# Antibody Fv variants against Bacillus subtilis YqbR

The target is the uncharacterized protein YqbR from Bacillus subtilis.

Target sequence: MRLSEAIKHLAVRAVDSESPVDILPAEVVSVSPVEIRLNENDKLIIPADLIIVPKRLRAGEEALNTGERVMIVSLKGGQSFFILDKI

Starting Fv, with heavy (HC) and light (LC) chains each numbered sequentially: VH: QVQLVQSGAEVKKPGSSVKVSCKASGYNFIVYAIHWVRQAPGQGLEWMGEIGIYEGETDYNQRFKGRVTITADESTSTAYMELSSLRSEDTAVYYCARPGPIGADPFEIWGQGTLVTVSS VL: DIVMTQTPLSLSVTPGQPASISCRSSQSLLPSEGRTYLHWYLQKPGQSPQLLIYEVSNRFSGVPDRFSGSGSGTDFTLKISRVEAEDVGVYYCMQVFEDPYTFGQGTKLEIK

In silico complex, binder last:
Amino acid sequence: MRLSEAIKHLAVRAVDSESPVDILPAEVVSVSPVEIRLNENDKLIIPADLIIVPKRLRAGEEALNTGERVMIVSLKGGQSFFILDKI
Amino acid sequence: QVQLVQSGAEVKKPGSSVKVSCKASGYNFIVYAIHWVRQAPGQGLEWMGEIGIYEGETDYNQRFKGRVTITADESTSTAYMELSSLRSEDTAVYYCARPGPIGADPFEIWGQGTLVTVSS
Amino acid sequence: DIVMTQTPLSLSVTPGQPASISCRSSQSLLPSEGRTYLHWYLQKPGQSPQLLIYEVSNRFSGVPDRFSGSGSGTDFTLKISRVEAEDVGVYYCMQVFEDPYTFGQGTKLEIK
Repeated sequence: MRLSEAIKHLAVRAVDSESPVDILPAEVVSVSPVEIRLNENDKLIIPADLIIVPKRLRAGEEALNTGERVMIVSLKGGQSFFILDKI
Repeated sequence: QVQLVQSGAEVKKPGSSVKVSCKASGYNFIVYAIHWVRQAPGQGLEWMGEIGIYEGETDYNQRFKGRVTITADESTSTAYMELSSLRSEDTAVYYCARPGPIGADPFEIWGQGTLVTVSS
Repeated sequence: DIVMTQTPLSLSVTPGQPASISCRSSQSLLPSEGRTYLHWYLQKPGQSPQLLIYEVSNRFSGVPDRFSGSGSGTDFTLKISRVEAEDVGVYYCMQVFEDPYTFGQGTKLEIK
């Protein structure tokens, strides 16, 4: 999915749920399993079962690696997180 | 307990379509993709495609050339695979599978399989 | 498409003896950095496939330590140090480096 399509999808879901969408930077701290740390809270590690990874970032040349920075979307008040892209 | 439960066996005529369901339970349905894999009798495994549940993105094996459609219904935690213009060589067991939280798509959870028989 | 070639296609093993299954890809599965996108599955008779080894060498939860995986680039090996009766079935390697995901042809392991 292209970034522009991902943004459109997120906008539609935000309107449908009447919930604001927070877009935040994070760091990838593990990839087996995928885990991220929010830049705003160095001690908060988000476990893999809350992280939605788009296809293009799961494998191949664009796959996530430990130490990479990403932009994420916090969903439903922090119940799930969608990775938009590397930054 | 995490599981994927598929619809029952089907017998179809050539030229028709089949739609197999895969109901997920025991985990947050939108976090993981659902993949479809088939196995013809006595043959190996063949990946058909996937759907990312939250973003709705589908990717298909070009071998099926638009005959496969994968969808999902979040409200029922159910994914579907529809295969159209059926031929006798589409006789196979169809599996749904979920990757693990590991990013490289190892299929950790498999449905029990659905036999689709295509015969005149 | 990436072609995955398994050898042998069939293997008959006396219980307690080792077994080795080879999987070769038509192109490297190693990106410029990071992980190798190669997994192994076992399909026991009458069952769905089950994950054994992910990313070349990592045993999935509950998999006995007699199973090990190795390899890099294009050549990969699954080893069973001491074959047991419950190891009977068909072993598949799978690449997830690029679409379409592809499996090897399978290696049928039989006892004796």

All structures and binding outcomes here are computed predictions, not measurements.

## 1. LC R35Y

Predicted binding to the target under LC R35Y is impaired. In CDR-L1, Arg35 rests against target Val31 and hydrogen-bonds to its backbone. Tyrosine touches target Val31 and Ser32 but lacks that bond, and HC Ile102 and LC Phe97 lose their packing. These losses probably outweigh the new contacts.

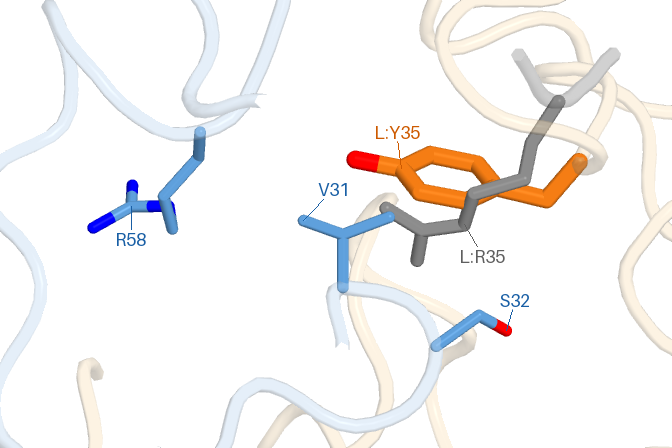
LC R35Y near target Val31, Ser32 and Arg58 (blue), with the old side chain (gray) overlaid on the pose of the new one (orange). The close-ups each come from a single predicted structure, whose polar contacts are dashed; the text goes by what most predictions agree on, which may be fewer bonds.

## 2. HC E55T + LC R35I

As for HC E55T + LC R35I, the binder ends up binding worse in the prediction. The original HC Glu55 lies against target Met1 and Phe82, and LC Arg35 holds target Val31. The variant cannot be placed reliably on the target, so contacts cannot show which substitution is responsible.

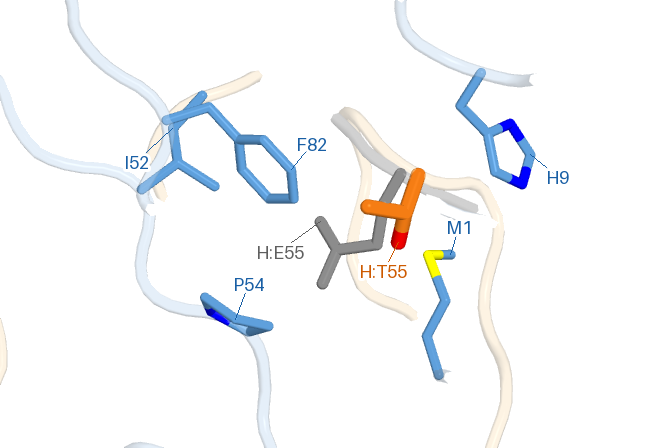
HC E55T with target Met1, His9, Ile52, Pro54 and Phe82.

## 3. LC P31N

Engineered into the baseline, LC P31N tightens predicted binding. Pro31 in CDR-L1 only grazes target Gly60 and Glu61. Asparagine hydrogen-bonds to the Gly60 backbone and packs against Glu61, while LC Tyr37 gains its own bond to Gly60. An amide plausibly suits this loop because it can pair with exposed backbone groups, which a proline ring cannot. This variant becomes the baseline.

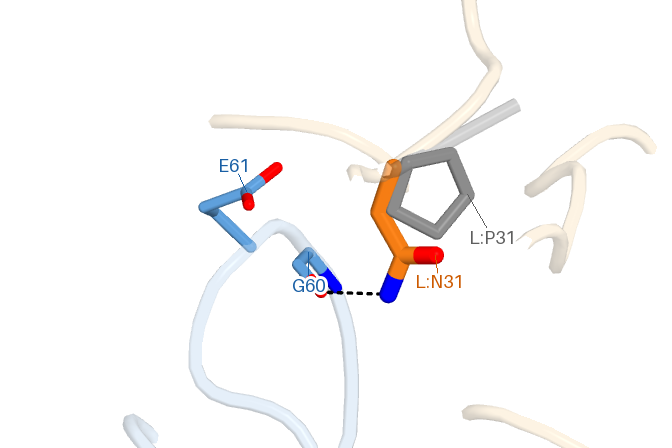
LC P31N beside target Gly60 and Glu61.

## 4. HC H35Q + LC Y37T

After HC H35Q + LC Y37T, the binder is expected to hold the target about as tightly as the baseline does. HC position 35 remains marginal to target Arg58. The short LC Thr37 gives up the tyrosine's contacts with target Ala59 and Gly60, but HC Asp105 now reaches Ala59, and HC Asp59 replaces HC Glu50 in pairing with target Lys55. These shifts may compensate. Neither substitution is kept.

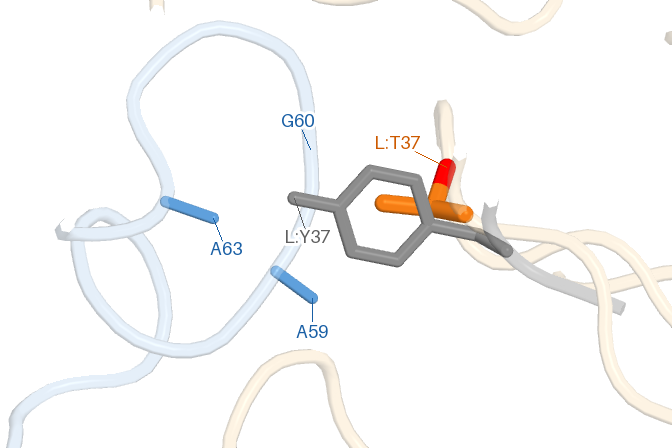
LC Y37T with target Ala59, Gly60 and Ala63.

## 5. LC S32Y + LC V96I

Carrying LC S32Y + LC V96I, the binder has weaker modelled binding than the baseline. LC Tyr32 trades serine's side-chain hydrogen bond to target Glu61 for packing there and a bond to target Glu68. LC position 96 stays peripheral. LC Glu33 now sits close to Glu68, and LC Tyr37 loses its bond to target Gly60, so charge repulsion and a disturbed CDR-L1 are possible causes.

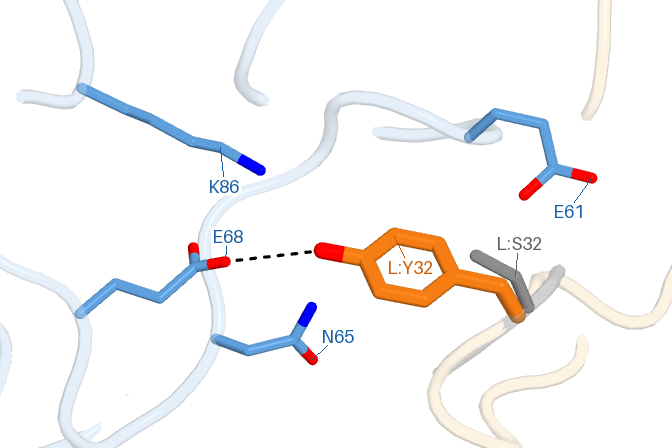
LC S32Y with target Glu61, Asn65, Glu68 and Lys86.

## 6. HC E55L

Applied to the baseline, HC E55L is predicted to be binding-neutral. Glu55 in CDR-H2 touches target Met1 and Phe82, and its backbone bonds to target His9. Leucine extends the packing to target Ala6, His9 and Leu10 but drops that bond. The trade appears even, and glutamate stays.

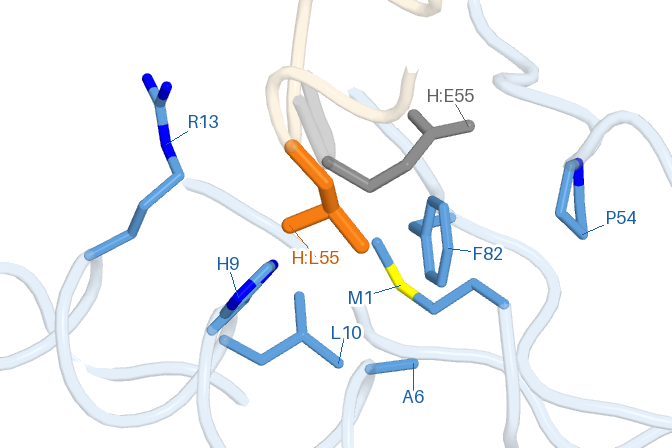
HC E55L among target Met1, Ala6, His9, Leu10 and Phe82.

## 7. HC Y54L

Computed binding under HC Y54L is preserved. Tyr54 in CDR-H2 covers target Arg13, Ile52, Leu75 and Phe82. Leucine covers these and target Leu10, while its backbone hydrogen bond goes to target His9 instead of Arg13. This largely nonpolar patch seems to accept an aliphatic side chain as readily as a ring. The baseline retains tyrosine.

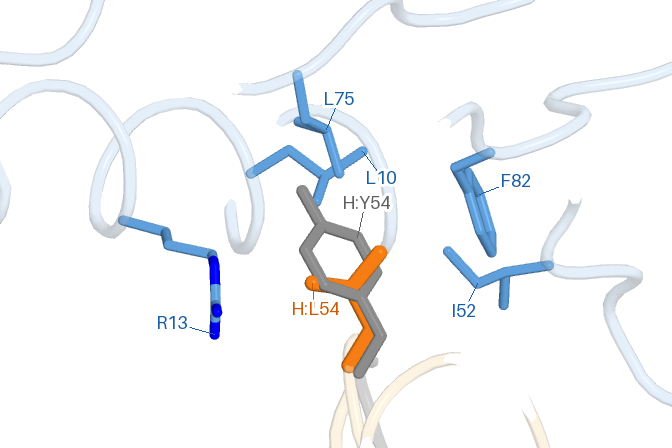
HC Y54L against target Leu10, Arg13, Ile52, Leu75 and Phe82.

## 8. HC A104G + HC D105S

With HC A104G + HC D105S, the binder ends up binding better in the model. In CDR-H3, Ala104 packs against target Ala59 and Asp105 forms a salt bridge with target Arg58. Afterwards, Gly104 bonds backbone to backbone with Arg58, Ser105 makes little contact, and HC Glu55 takes over the salt bridge. Glycine's flexibility may allow the new bond without leaving the arginine short of acidic partners. The substitutions are not tested separately, and both enter the baseline.

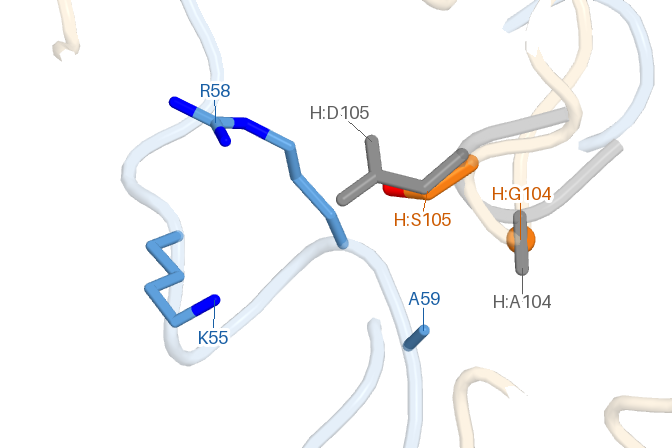
HC A104G + HC D105S near target Lys55, Arg58 and Ala59.

## 9. HC P101F

Introduced into the baseline, HC P101F loosens predicted binding. Pro101 in CDR-H3 sits on target Pro33 and shares a backbone hydrogen bond with target Val34. Phenylalanine loses both and lies against target Ala48 and Asp49, while the bridge from HC Glu55 to target Arg58 breaks. The ring is probably too bulky for the close backbone approach.

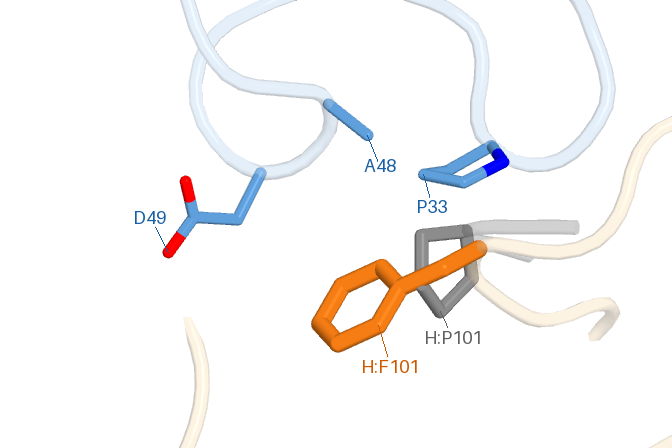
HC P101F with target Pro33, Ala48 and Asp49.

## 10. HC Y54E

After HC Y54E, the modelled binder holds the target more loosely than the baseline does. Glutamate gains a salt bridge with target Arg13 but loses the tyrosine's contacts with target Leu75 and Phe82, and HC Glu55 no longer pairs with target Arg58. The new ion pair likely fails to repay the cost of stripping water from a carboxylate in a nonpolar patch.

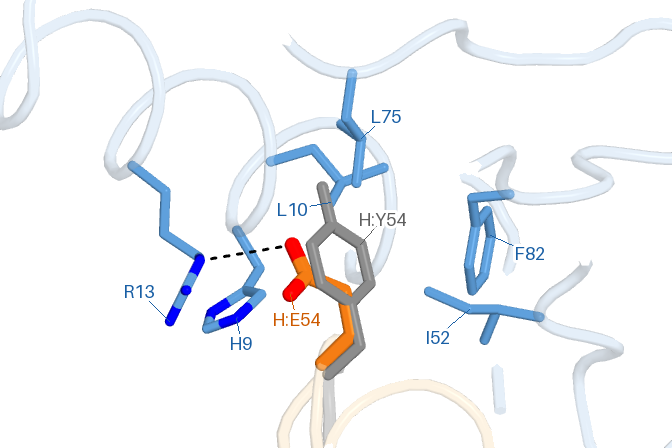
HC Y54E among target His9, Leu10, Arg13, Ile52, Leu75 and Phe82.

## 11. HC E55L

Carrying HC E55L, now alongside HC Gly104 and Ser105, the binder is essentially unchanged in predicted binding. This time leucine keeps the backbone bond to target His9 and adds packing against target Ala6 and Leu10, but forfeits the salt bridge with target Arg58. Nonpolar contact again seems to offset a polar loss, and the baseline stands.

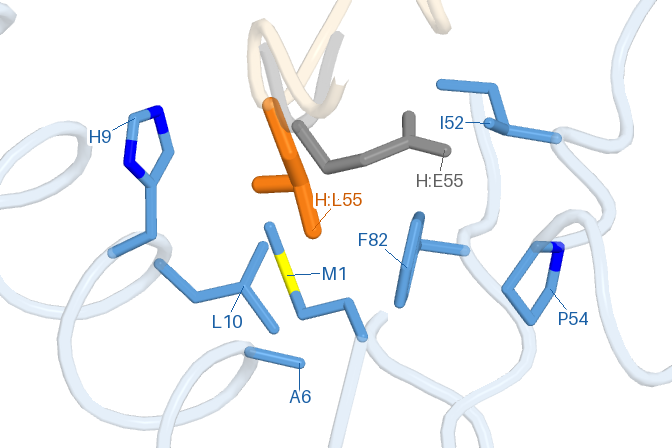
HC E55L with target Met1, Ala6, His9, Leu10 and Phe82.

## 12. HC Y54G + HC E55F

Applied to the baseline, HC Y54G + HC E55F is computed to be binding-neutral. HC Gly54 keeps the backbone bonds to target His9 and Arg13 but none of the tyrosine's packing. HC Phe55 spreads across target Met1, Ala6, Leu10, Ile52, Val53, Pro54 and Phe82. Its ring may replace some of the lost cover, suggesting that these neighbors can share the hydrophobic role. The pair is not carried forward.

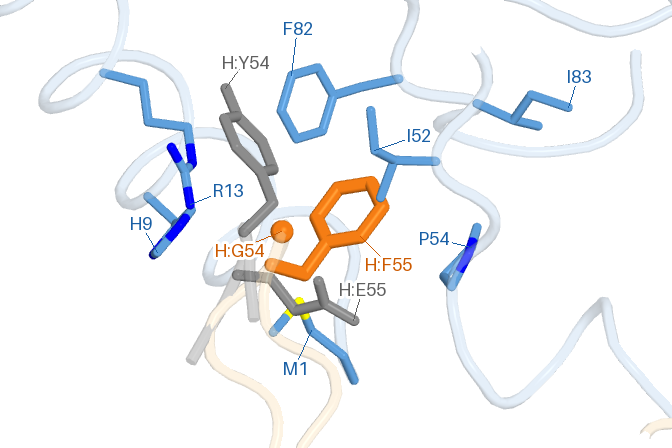
HC Y54G + HC E55F with target Met1, His9, Arg13, Ile52, Pro54 and Phe82.

## 13. LC Y37S

Predicted binding under LC Y37S is severely impaired. LC Tyr37 lies over target Ala59 and Gly60, and the serine variant yields no dependable model of the complex. Lost packing may contribute, but threonine is tolerated here in variant 4, with HC H35Q and an earlier CDR-H3. Any need for the ring therefore seems to depend on its surroundings.

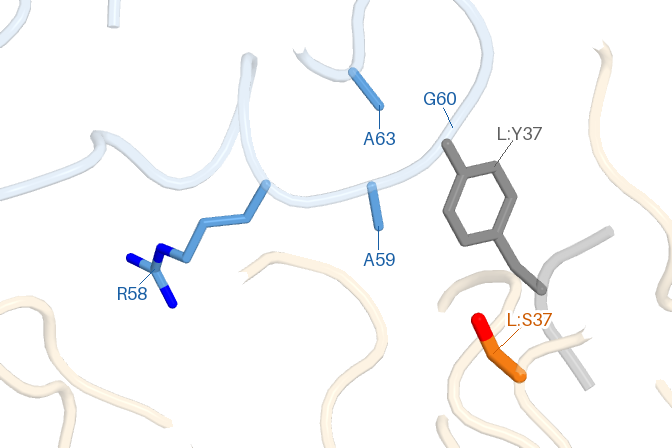
LC Y37S with target Arg58, Ala59, Gly60 and Ala63.

## 14. HC P101A + LC Y37F

As for HC P101A + LC Y37F, the binder is predicted to bind slightly better. HC Ala101 preserves the proline's contact with target Pro33 and its backbone bond to target Val34. LC Phe37 still covers target Ala59 and Gly60 and also reaches Ala63. The tyrosine hydroxyl has no target partner in the baseline, so a plain ring may fit a little better, although either substitution could supply the gain. Both join the baseline.

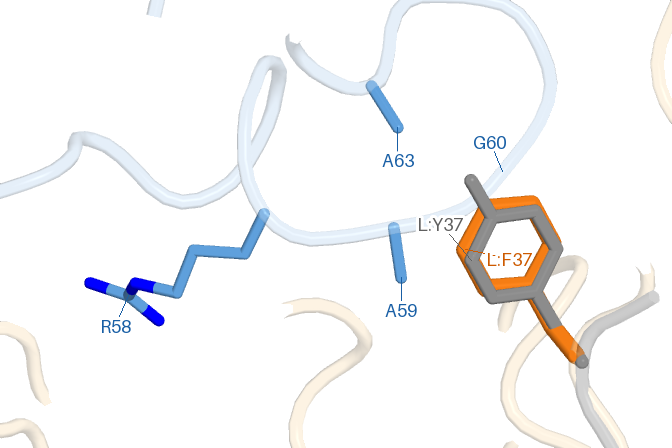
LC Y37F beside target Arg58, Ala59, Gly60 and Ala63.

## 15. HC Y54E + HC G103D

Engineered into the baseline, HC Y54E + HC G103D loosens modelled binding. HC Glu54 again pairs with target Arg13 and loses target Phe82, and the bridge from HC Glu55 to target Arg58 disappears. HC Asp103 retains glycine's backbone bond to target Val31 and adds packing against target Val31, Val34 and Arg58. The resemblance to variant 10 points toward Glu54, leaving the aspartate's effect unresolved.

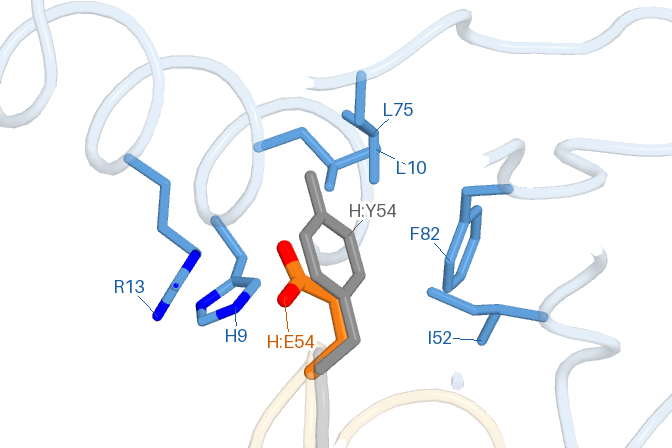
HC Y54E near target His9, Leu10, Arg13, Ile52, Leu75 and Phe82.

## 16. HC I102S + LC Y54L

After HC I102S + LC Y54L, the binder is expected to hold the target more loosely than the baseline does. Both the CDR-H3 position and the LC framework position only brush the target loop around Ser32, before and after. Elsewhere, HC Ala101 loses its packing against target Pro33, and HC Tyr32 its bond to target Asp49. Direct contacts explain little, so the effect may come through loop shape.

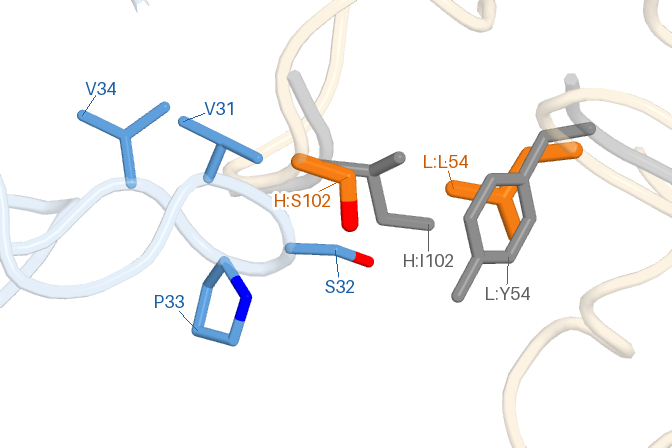
HC I102S + LC Y54L by target Val31, Ser32, Pro33 and Val34.

## 17. HC G103V + LC V96F

Carrying HC G103V + LC V96F, the binder is slightly impaired in predicted binding. HC Val103 keeps the backbone bond to target Val31 and adds packing against target Val31, Val34, Arg58 and Leu64. LC Phe96 touches target Ala59 just as valine does. Meanwhile HC Tyr54 loses target Arg13 and HC Glu55 loses target Met1, so the added bulk may shift CDR-H2.

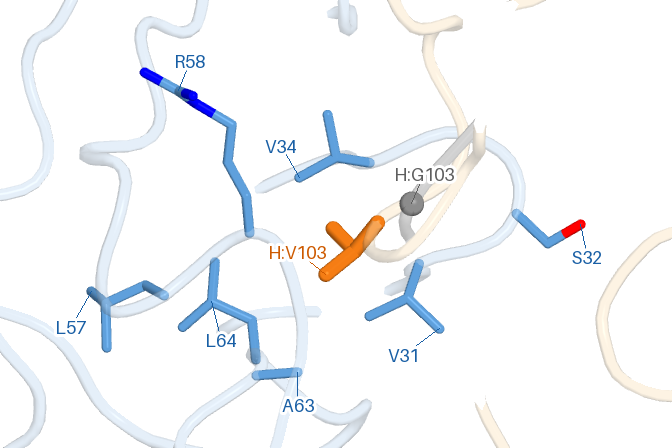
HC G103V among target Val31, Val34, Arg58 and Leu64.

## 18. HC E55K

Applied to the baseline, HC E55K is binding-neutral in the prediction. Lysine retains contact with target Phe82 but gives up glutamate's interactions with target Met1, His9 and Arg58. The contacts do not explain this tolerance, though it suggests that the salt bridge is dispensable. Glutamate stays.

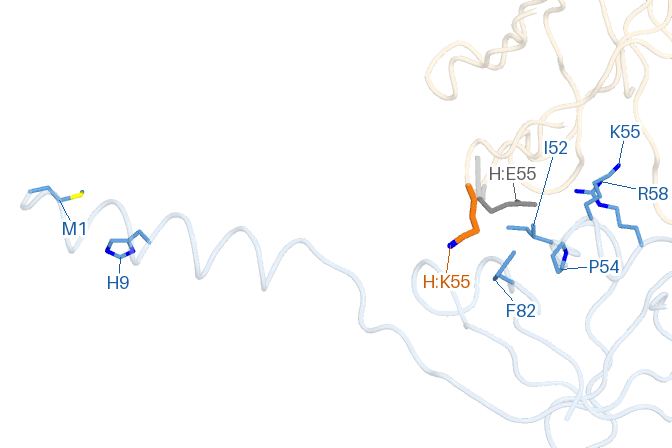
HC E55K with target Met1, His9, Lys55, Arg58 and Phe82.

## Final design and target preferences

The best design carries HC P101A + HC A104G + HC D105S + LC P31N + LC Y37F. Its predicted binding is far better than that of the starting Fv, and its interface is modelled with confidence.

Final sequence: VH: QVQLVQSGAEVKKPGSSVKVSCKASGYNFIVYAIHWVRQAPGQGLEWMGEIGIYEGETDYNQRFKGRVTITADESTSTAYMELSSLRSEDTAVYYCARPGAIGGSPFEIWGQGTLVTVSS VL: DIVMTQTPLSLSVTPGQPASISCRSSQSLLNSEGRTFLHWYLQKPGQSPQLLIYEVSNRFSGVPDRFSGSGSGTDFTLKISRVEAEDVGVYYCMQVFEDPYTFGQGTKLEIK

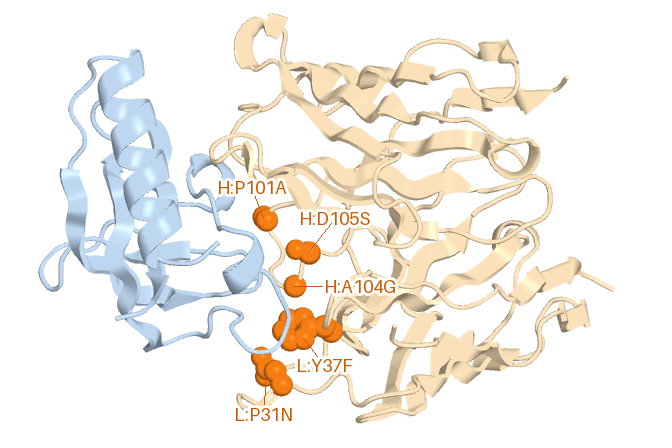
The final complex, with the target pale blue, the binder pale orange and the substituted side chains as orange spheres.

The predictions favor hydrophobic cover from CDR-H2 over target Leu10, Ile52, Leu75 and Phe82. Tyrosine or leucine serves at HC 54, and glycine is tolerated there alongside HC Phe55. HC 55 is permissive, also accepting glutamate, leucine or lysine. Around this patch, HC Glu50, HC Glu74 and LC Asp99 supply acidic partners for the target's basic Arg13, Lys55 and Arg58, although no variant tests them.

In CDR-H3, the models favor small residues that allow backbone pairing with target Val31, Val34 and Arg58: alanine or proline at HC 101, glycine at 103, and Gly104 together with Ser105. Along the target loop from Ala59 to Ala63, they favor hydrogen bonding from LC Asn31 and Ser32 and a ring at LC 37, with LC Arg35 retained nearby.

They argue against glutamate at HC 54, a bulky ring at HC 101, tyrosine at LC 35 and serine at LC 37. Trimming HC Ile102 and LC Tyr54 together is also predicted to weaken binding, despite how little either touches the target.